# A minibinder on the helical face of a bacterial ATPase

A tyrosine stood on one helix of this site, a turn away from a pair of lysines, offering a ring to lean on and a hydroxyl for hydrogen bonding. It belonged to our target, a histidine kinase-, DNA gyrase B-, and HSP90-like ATPase from Bacteroidota.

The target sequence: MITETTLLTHNGPLSYEAIGLLLNKMTTILDDYGMNITIKKKVYAAIVEGLENIYRHQDVVLDGDIIAHTPIFNLGIDSKNFTISAANSLLNAKVPNLKQRLDLVNSLDRTGLKELYKNTILHNAVNNRGGAGLGIINIAKVSENKIGFSFEKINDKYMLFSIDITICHQ

The starting binder, 67 residues long: MKKIEKSVKKLFKLRRKIRAALAKLLNGDTSAKDEIKDLLKEFEKIAKDNGNYFFYYAFIDDLAFLD

Structure prediction before any mutation:
Amino acid sequence: MITETTLLTHNGPLSYEAIGLLLNKMTTILDDYGMNITIKKKVYAAIVEGLENIYRHQDVVLDGDIIAHTPIFNLGIDSKNFTISAANSLLNAKVPNLKQRLDLVNSLDRTGLKELYKNTILHNAVNNRGGAGLGIINIAKVSENKIGFSFEKINDKYMLFSIDITICHQ
Amino acid sequence: MKKIEKSVKKLFKLRRKIRAALAKLLNGDTSAKDEIKDLLKEFEKIAKDNGNYFFYYAFIDDLAFLD
Repeated sequence: MITETTLLTHNGPLSYEAIGLLLNKMTTILDDYGMNITIKKKVYAAIVEGLENIYRHQDVVLDGDIIAHTPIFNLGIDSKNFTISAANSLLNAKVPNLKQRLDLVNSLDRTGLKELYKNTILHNAVNNRGGAGLGIINIAKVSENKIGFSFEKINDKYMLFSIDITICHQ
Repeated sequence: MKKIEKSVKKLFKLRRKIRAALAKLLNGDTSAKDEIKDLLKEFEKIAKDNGNYFFYYAFIDDLAFLD
């Protein structure tokens, strides 16, 4: 049995100030564990993308409807892995495209991820989309395993979207 | 507190600008190299001043992935 230790957690809406404080705490924590720089960069990359994703999608939480699930973020560690978990509410209409994107990313090897990244950047530039859709690709790039995800019905309006990211530190 | 918020907001904005400039470079606009260089210099300074140098390191690895 592997015992997981919680290193960092956040429950509730995110501001840029909260993101900055969380990233600073994470830097200190990773330094205290004495992880090599390659592992620290991977964990950092995944956390930045996870927090930005919550930030960009928290409008659902702030809809004024108290039945919408609040965002949750967690960083844990066990003897083999860092585990990053995030959950937020998502409009039902957004689920099919997000699922399709996650399935695609999980089907690709490293070369395929590089191609998808380049194509996404080029597509975003034509459509003035900025960095849309790059976060999941970056997470897949640094993860040793497929991205875990699930959609659970909250009500007729919202799904609970959960994502689990595993990064080996052995 | 408000200083941290402005810095993080700026870092995410700079990341978006660098990604947009990267699209120009991928489309053959080699002048975008200088734009990316200047934006990265500003990004590094703000990340360093915010006490979170790993924001910069992780993004540099992201860019290197495309080589």

That tyrosine was target Tyr44, and the binder laid its first and third helices across the surrounding surface. Every structure and effect described here was computed, not measured. Each variant was built on the best design so far, which I will call the reference.

## Around target Tyr16 and Tyr44

We begin with F12L/L22F/F54D. Binder Phe12 touched target Tyr16, Ile19, Val48 and Glu52, binder Leu22 met target Ile121, and binder Phe54 lay among target Thr27, Ile37, Lys40, Lys41 and Tyr44. The prediction placed this variant below the reference. Leu12 kept only Tyr16, Phe22 made no lasting contact, and Asp54 paired with Lys40 but approached target Asp31. Lost packing probably contributed.

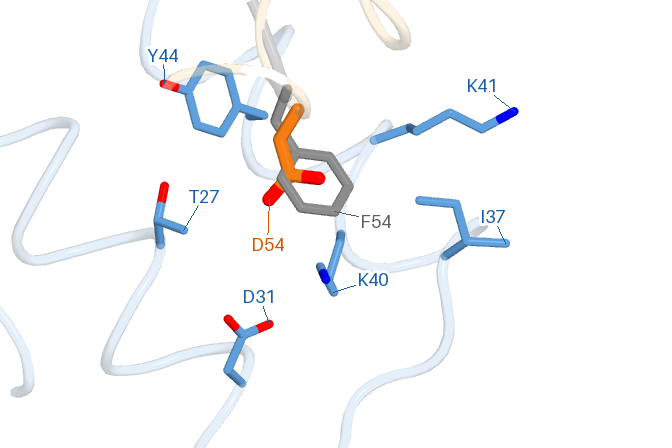
F54D near target Asp31, Lys40 and Tyr44, with the old side chain gray, the new one orange and target residues blue. Here and below, any dashes link polar atoms that lie close in one sampled model; the description keeps to bonds found in a majority of the models.

V8M/F12N changed the same Phe12 along with binder Val8, which rested on target Tyr16 and Ile19. Against the target, it was predicted to perform worse than the reference. Met8 reached target Gly20 and Leu23, while Asn12 hydrogen-bonded to target Glu52 but left Ile19 and Val48. The polar bond seemed a poor exchange for the ring.

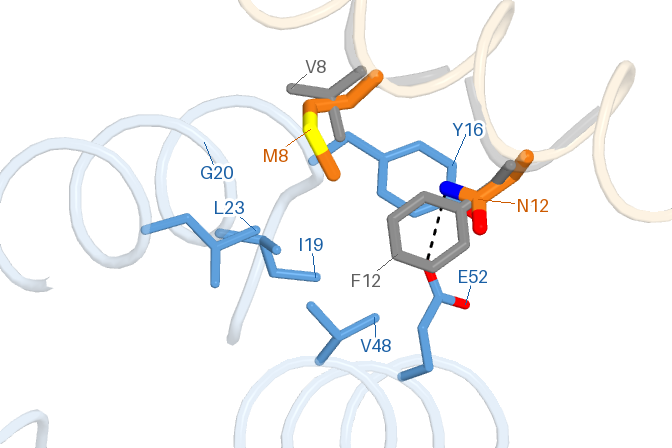
V8M/F12N among target Tyr16, Ile19, Leu23, Val48 and Glu52.

A23M/L26G/F54H/L66Q edited Phe54 and the other end of the binder's footprint, where Ala23 touched target Ile121, Leu26 touched target Lys118 and Leu122, and Leu66 touched target Tyr117 and Lys118. The computed verdict was much poorer binding. Met23 added target Asn124, but Gly26 and Gln66 largely let go, and His54 kept only target Thr27 and Tyr44. Thinning both ends at once was the likely cost.

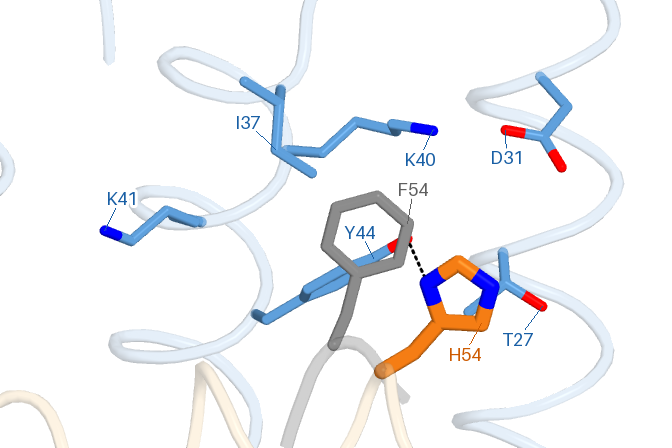
F54H beside target Thr27, Ile37, Lys40 and Tyr44.

## Along the binder's third helix

In I4M/D62N, binder Ile4 had rested on target Gly20 and Leu21, while binder Asp62 had bonded to target Tyr117 and Lys141. Modelling put the pair level with the reference, and it was not kept. Met4 traded Leu21 for target Glu17. Asn62 lost the Lys141 salt bridge but gained a hydrogen bond to target Asn138, perhaps an even exchange.

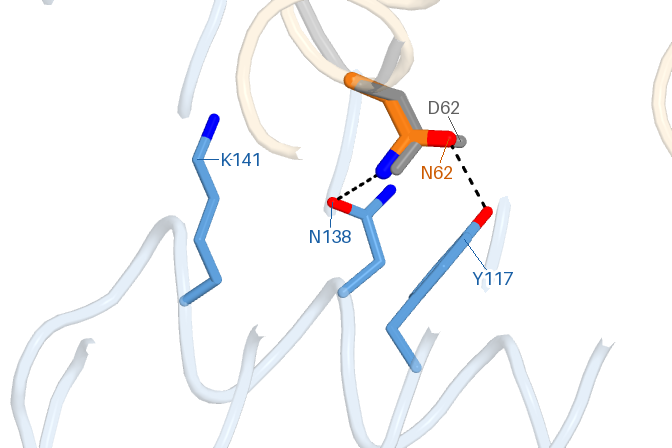
D62N with target Tyr117, Asn138 and Lys141.

M1E/N52Q altered binder Met1, which had no settled partner, and binder Asn52, which hydrogen-bonded to target Asn24, Thr27 and Tyr44. Predicted performance was on par with the reference, which stayed. Glu1 sat against the like-charged target Glu17, and Gln52 only grazed the surface. Those hydrogen bonds apparently mattered less than one might expect.

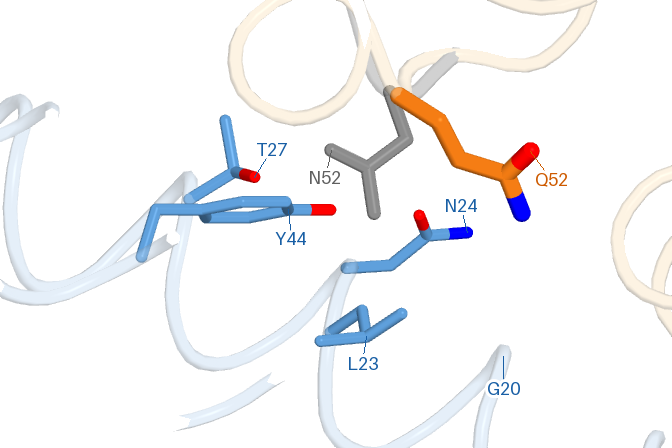
N52Q near target Asn24, Thr27 and Tyr44.

V8A/F54D returned to binder Val8, on target Tyr16 and Ile19, and binder Phe54, beside target Tyr44. Computed binding held steady, and neither edit was retained. Ala8 still touched Tyr16, and Asp54 again formed a salt bridge with target Lys40, which may have offset the lost packing. This suggested that F12L or L22F accounted for the first variant's decline.

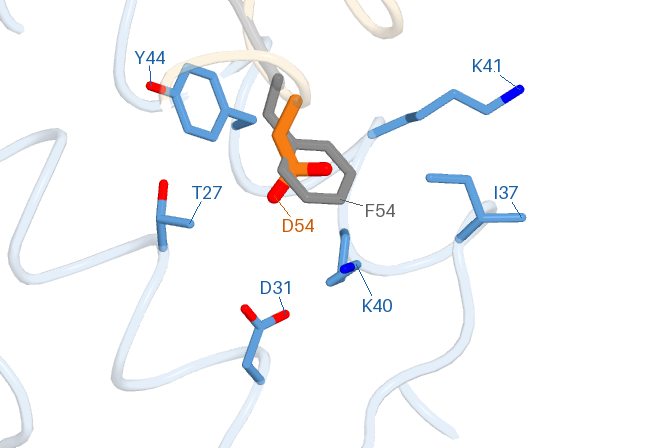
F54D among target Asp31, Lys40, Lys41 and Tyr44.

F12L/D62S/F65Q replaced the binder's ring by target Val48, its salt bridge to target Lys141, and its Phe65, which nestled among target Arg110, Leu113, Lys114 and Lys141. The calculation placed it far below the reference. Leu12 missed target Ile19 and Val48, while Ser62 and Gln65 scarcely reached anything. Lysine and arginine have long hydrocarbon stems, which may explain why a ring suited that charged patch.

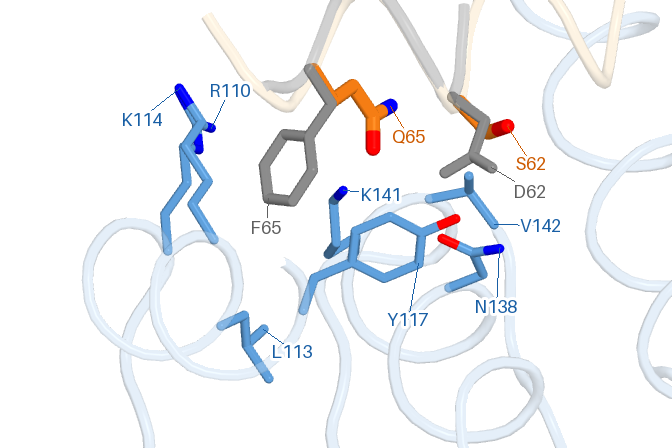
F65Q/D62S with target Arg110, Leu113, Lys114, Tyr117 and Lys141.

## Around target Glu49 and Glu52

Next came R19F/L22V/A58D/D67E. Binder Arg19 paired with target Glu49, and binder Leu22, Ala58 and Asp67 met target Ile121, Ala45 and Lys114, respectively. The variant was predicted to fare worse than the reference. Phe19 lay on target Ile121 and Leu134, Val22 kept its contact, and Glu67 loosened. Asp58 put a negative charge near Glu49 just as the arginine disappeared, a plausible source of repulsion.

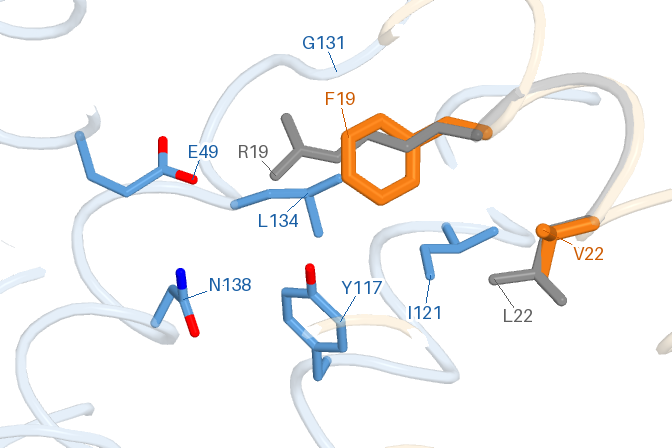
R19F/L22V near target Glu49, Ile121 and Leu134.

M1A/F12K/A58I/L66Q changed the binder's free first residue, Phe12 by target Ile19 and Val48, Ala58 on target Ala45, and Leu66 on target Tyr117 and Lys118. The modelled verdict was a large loss of binding. The binder shifted position, with Lys12 hydrogen-bonding to target Tyr16, Ile58 disengaged and Gln66 skimming target Lys114. A charge in place of the ring may have unsettled the fit.

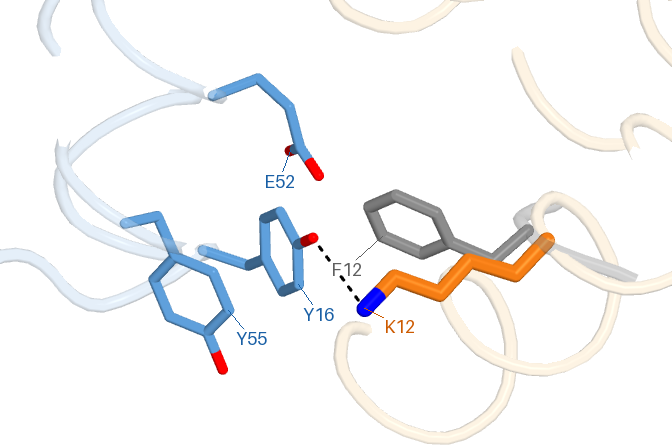
F12K with target Tyr16, Glu52 and Tyr55, the old binder laid onto the new pose.

V8M/F12M/R15N combined the binder positions on target Tyr16 and Ile19 with binder Arg15, which bridged target Glu49 and Glu52. The prediction put it far beneath the reference. Both methionines touched Tyr16 but missed Ile19, and Asn15 found no stable partner. Losing the salt bridges probably compounded the loss of the ring.

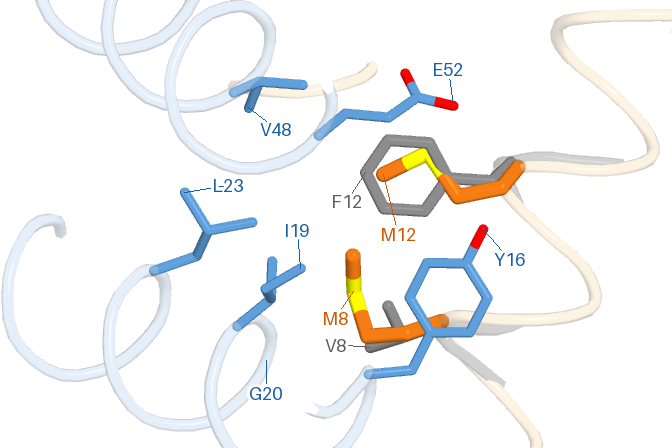
F12M/V8M among target Tyr16, Ile19, Leu23 and Glu52.

In N27F/Y57V/D61S/D62R, binder Asn27 had brushed target Leu122, binder Tyr57 and Asp61 had engaged target Lys41, and binder Asp62 had held target Tyr117 and Lys141. Its computed performance was far worse than the reference's. Phe27 gained packing, Val57 stayed on Lys41, and Arg62 paired with target Glu49. These evidently could not replace the bonds the acids had made to Tyr117 and the lysines.

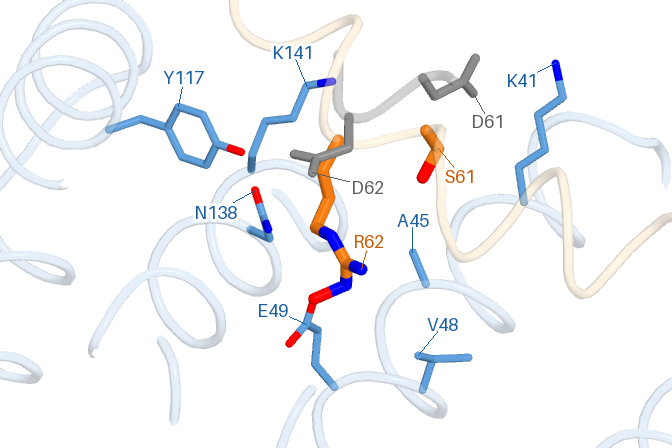
D62R/D61S near target Lys41, Glu49, Tyr117 and Lys141.

## From target Gly20 to Tyr117

E5L/F65M exchanged binder Glu5, on target Tyr16 and Glu17, and binder Phe65, against target Arg110 and Leu113. Predicted binding worsened. Leu5 found target Gly20 and Leu21, while Met65 turned toward target Tyr117, Ile137 and Asn138. The flexible chain had plenty of neighbours, but leaving the ring's original site may have hurt.

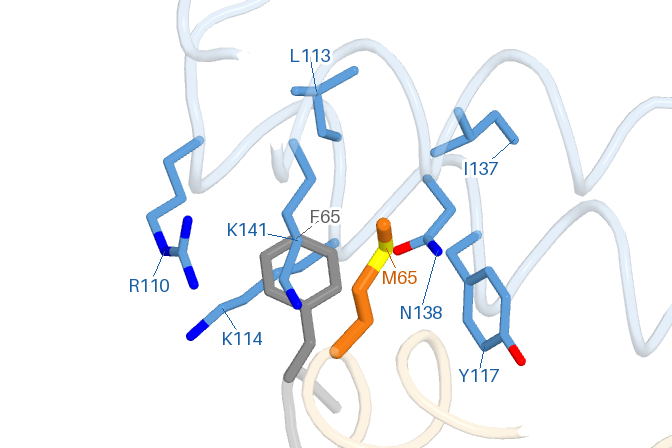
F65M among target Arg110, Leu113, Tyr117, Ile137 and Lys141.

I4L/D62E revisited binder Ile4, on target Gly20 and Leu21, and binder Asp62, between target Tyr117 and Lys141. Modelling placed it above the reference, and both edits were carried forward. Leu4 kept the same partners. Glu62 hydrogen-bonded to Tyr117 and target Asn138, though it lost the salt bridge and neared target Glu49. Its longer reach may have helped, but Asn62 had made those bonds without a gain, so the contacts left the cause open.

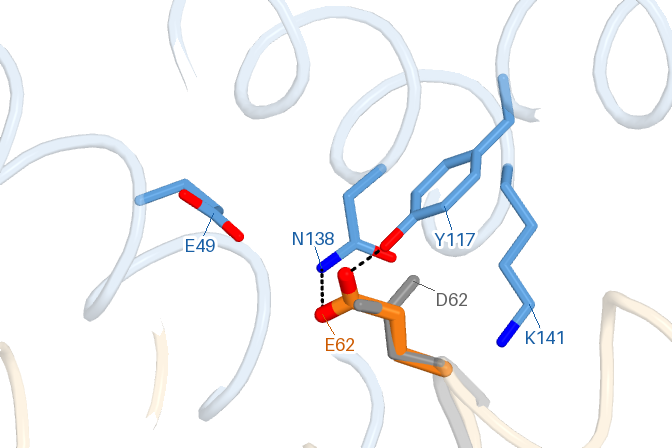
D62E with target Glu49, Tyr117, Asn138 and Lys141.

On that new reference came L4Q/E5K/F55V/L66N. Binder Leu4 covered target Gly20 and Leu21, Glu5 met target Tyr16 and Glu17, Phe55 spanned target Tyr44 and Val48, and Leu66 touched target Tyr117. The variant was predicted to do worse. Asn66 stayed on Tyr117, but Gln4 lost Leu21, Lys5 lost Tyr16 and Val55 lost Val48. Reduced hydrophobic coverage seemed the common thread.

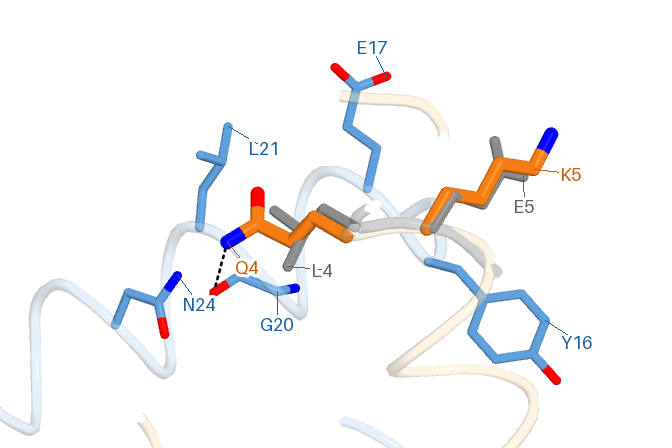
L4Q/E5K beside target Tyr16, Glu17, Gly20 and Leu21.

V8I/A58V/L66V changed binder Val8 on target Tyr16 and Ile19, Ala58 on target Ala45, and Leu66 on target Tyr117. The computed verdict was improved binding, and this became the reference. Ile8 added target Gly20, Val58 added target Lys41 and Tyr44, and Val66 held Tyr117. Slightly larger side chains probably filled spare room, although no edit was tested alone.

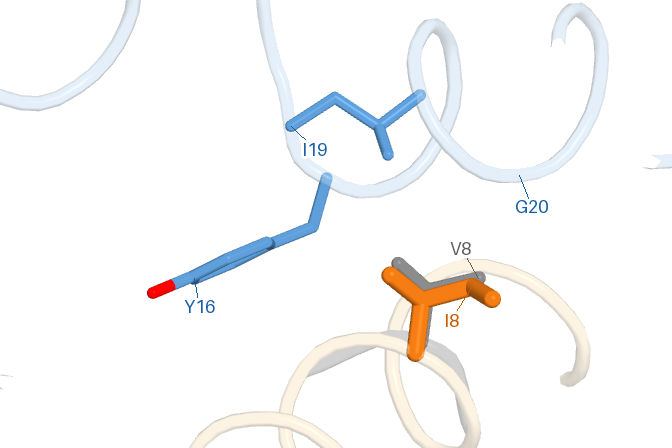
V8I with target Tyr16, Ile19 and Gly20.

## The flanks at target Ile121 and Lys41

R19Y/A20G/F55L replaced binder Arg19, paired with target Glu49, binder Ala20, which had no regular partner, and binder Phe55, on target Tyr44 and Val48. The calculation placed it level with the reference, which stood. Tyr19 lay against target Ile121, Gly131 and Leu134, and Leu55 kept the ring's partners while adding target Leu23. Packing may have compensated for the missing salt bridge.

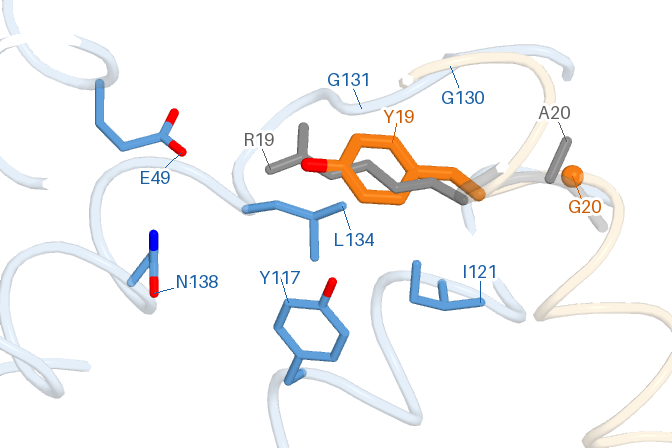
R19Y/A20G near target Glu49, Ile121, Gly131 and Leu134.

Then came K2S/L26Y/F54I/Y57L. Binder Lys2 was unengaged, Leu26 touched target Lys118 and Leu122, Phe54 covered target Ile37, Lys40, Lys41 and Tyr44, and Tyr57 grazed Lys41. The variant was predicted to outperform the reference, and all its edits were kept. Ser2 hydrogen-bonded to target Glu17, Tyr26 added target Ile121, Ile54 gave up only Ile37, and Leu57 remained peripheral. The new bond and broader packing could each have helped.

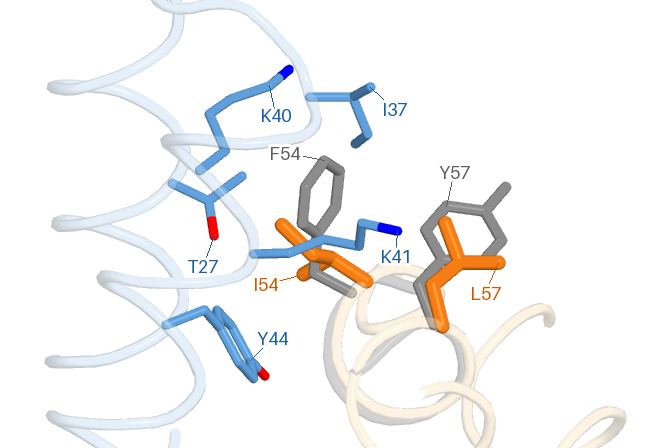
F54I/Y57L among target Ile37, Lys40, Lys41 and Tyr44.

L4R/E5K/I54V/D61Y edited binder Leu4 on target Gly20 and Leu21, Glu5 by target Glu17, Ile54 on target Lys40, Lys41 and Tyr44, and Asp61, paired with Lys41. Modelled binding declined. Arg4 lost Leu21, Val54 left both lysines, and Tyr61 moved to target Lys141 and Val142. Releasing Lys41 and its surroundings perhaps outweighed any relief from placing Lys5 beside an acid.

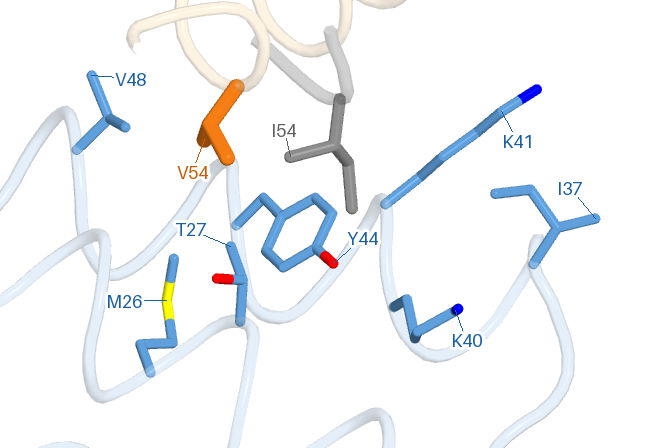
I54V with target Met26, Lys40, Lys41 and Tyr44.

I8D/A23V changed binder Ile8, on target Tyr16 and Gly20, and binder Ala23, which skimmed target Ile121, Leu122 and Ala125. The prediction put it below the reference. Val23 settled onto Ile121 and Ala125, but Asp8 hardly engaged. The likely penalty was a carboxylate facing a mostly nonpolar surface.

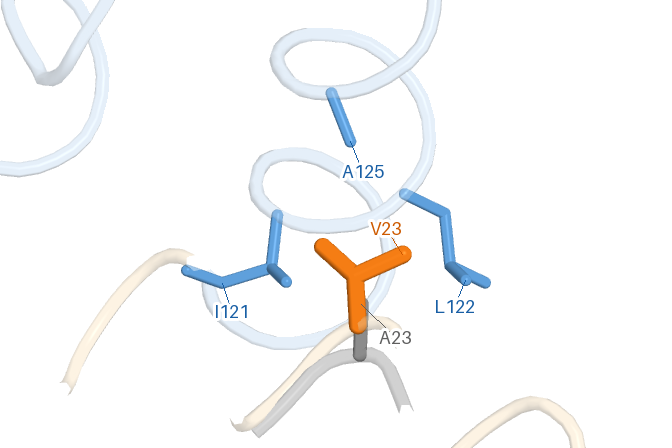
A23V beside target Ile121, Leu122 and Ala125.

## The interface as a whole

The best design carried K2S/I4L/V8I/L26Y/F54I/Y57L/A58V/D62E/L66V. It was predicted to bind far better than the start, with a confidently modelled interface.

Its sequence: MSKLEKSIKKLFKLRRKIRAALAKLYNGDTSAKDEIKDLLKEFEKIAKDNGNYIFYLVFIDELAFVD

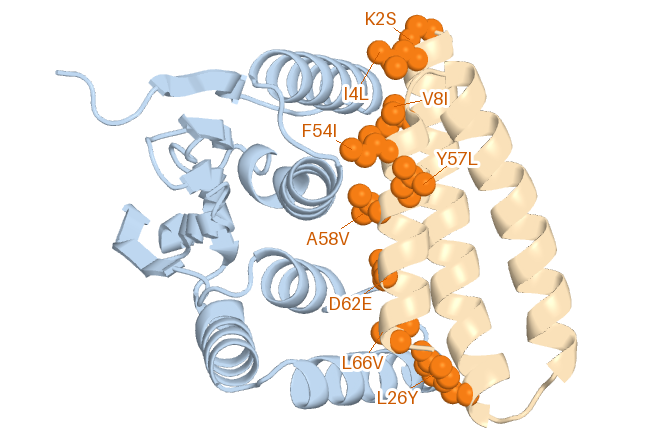
The final complex, target pale blue and binder pale orange, with side chains that differ from the start as orange spheres.

So what did this target want? On the binder's first helix, the predictions favored aliphatic residues at 4 and 8, by target Gly20, and Phe12 between target Tyr16 and Val48. Every variant replacing that ring fell behind, though always with other edits present. They also favored Arg15 facing target Glu49 and Glu52, and Leu22 and Tyr26 over target Ile121.

On the third helix, they favored hydrophobic side chains at 54, 55 and 58 around target Tyr44, an acid at 61 for target Lys41, glutamate at 62 for target Tyr117 and Asn138, a ring at 65 and an aliphatic residue at 66. Binder positions 19, 52 and 54 tolerated some change.

The predictions argued against charge at binder positions 8, 12 and 58, polar replacements at 65 and 66, and dropping the salt bridges at 15 and 61. They favored keeping those anchors while making modest adjustments to the side chains around them.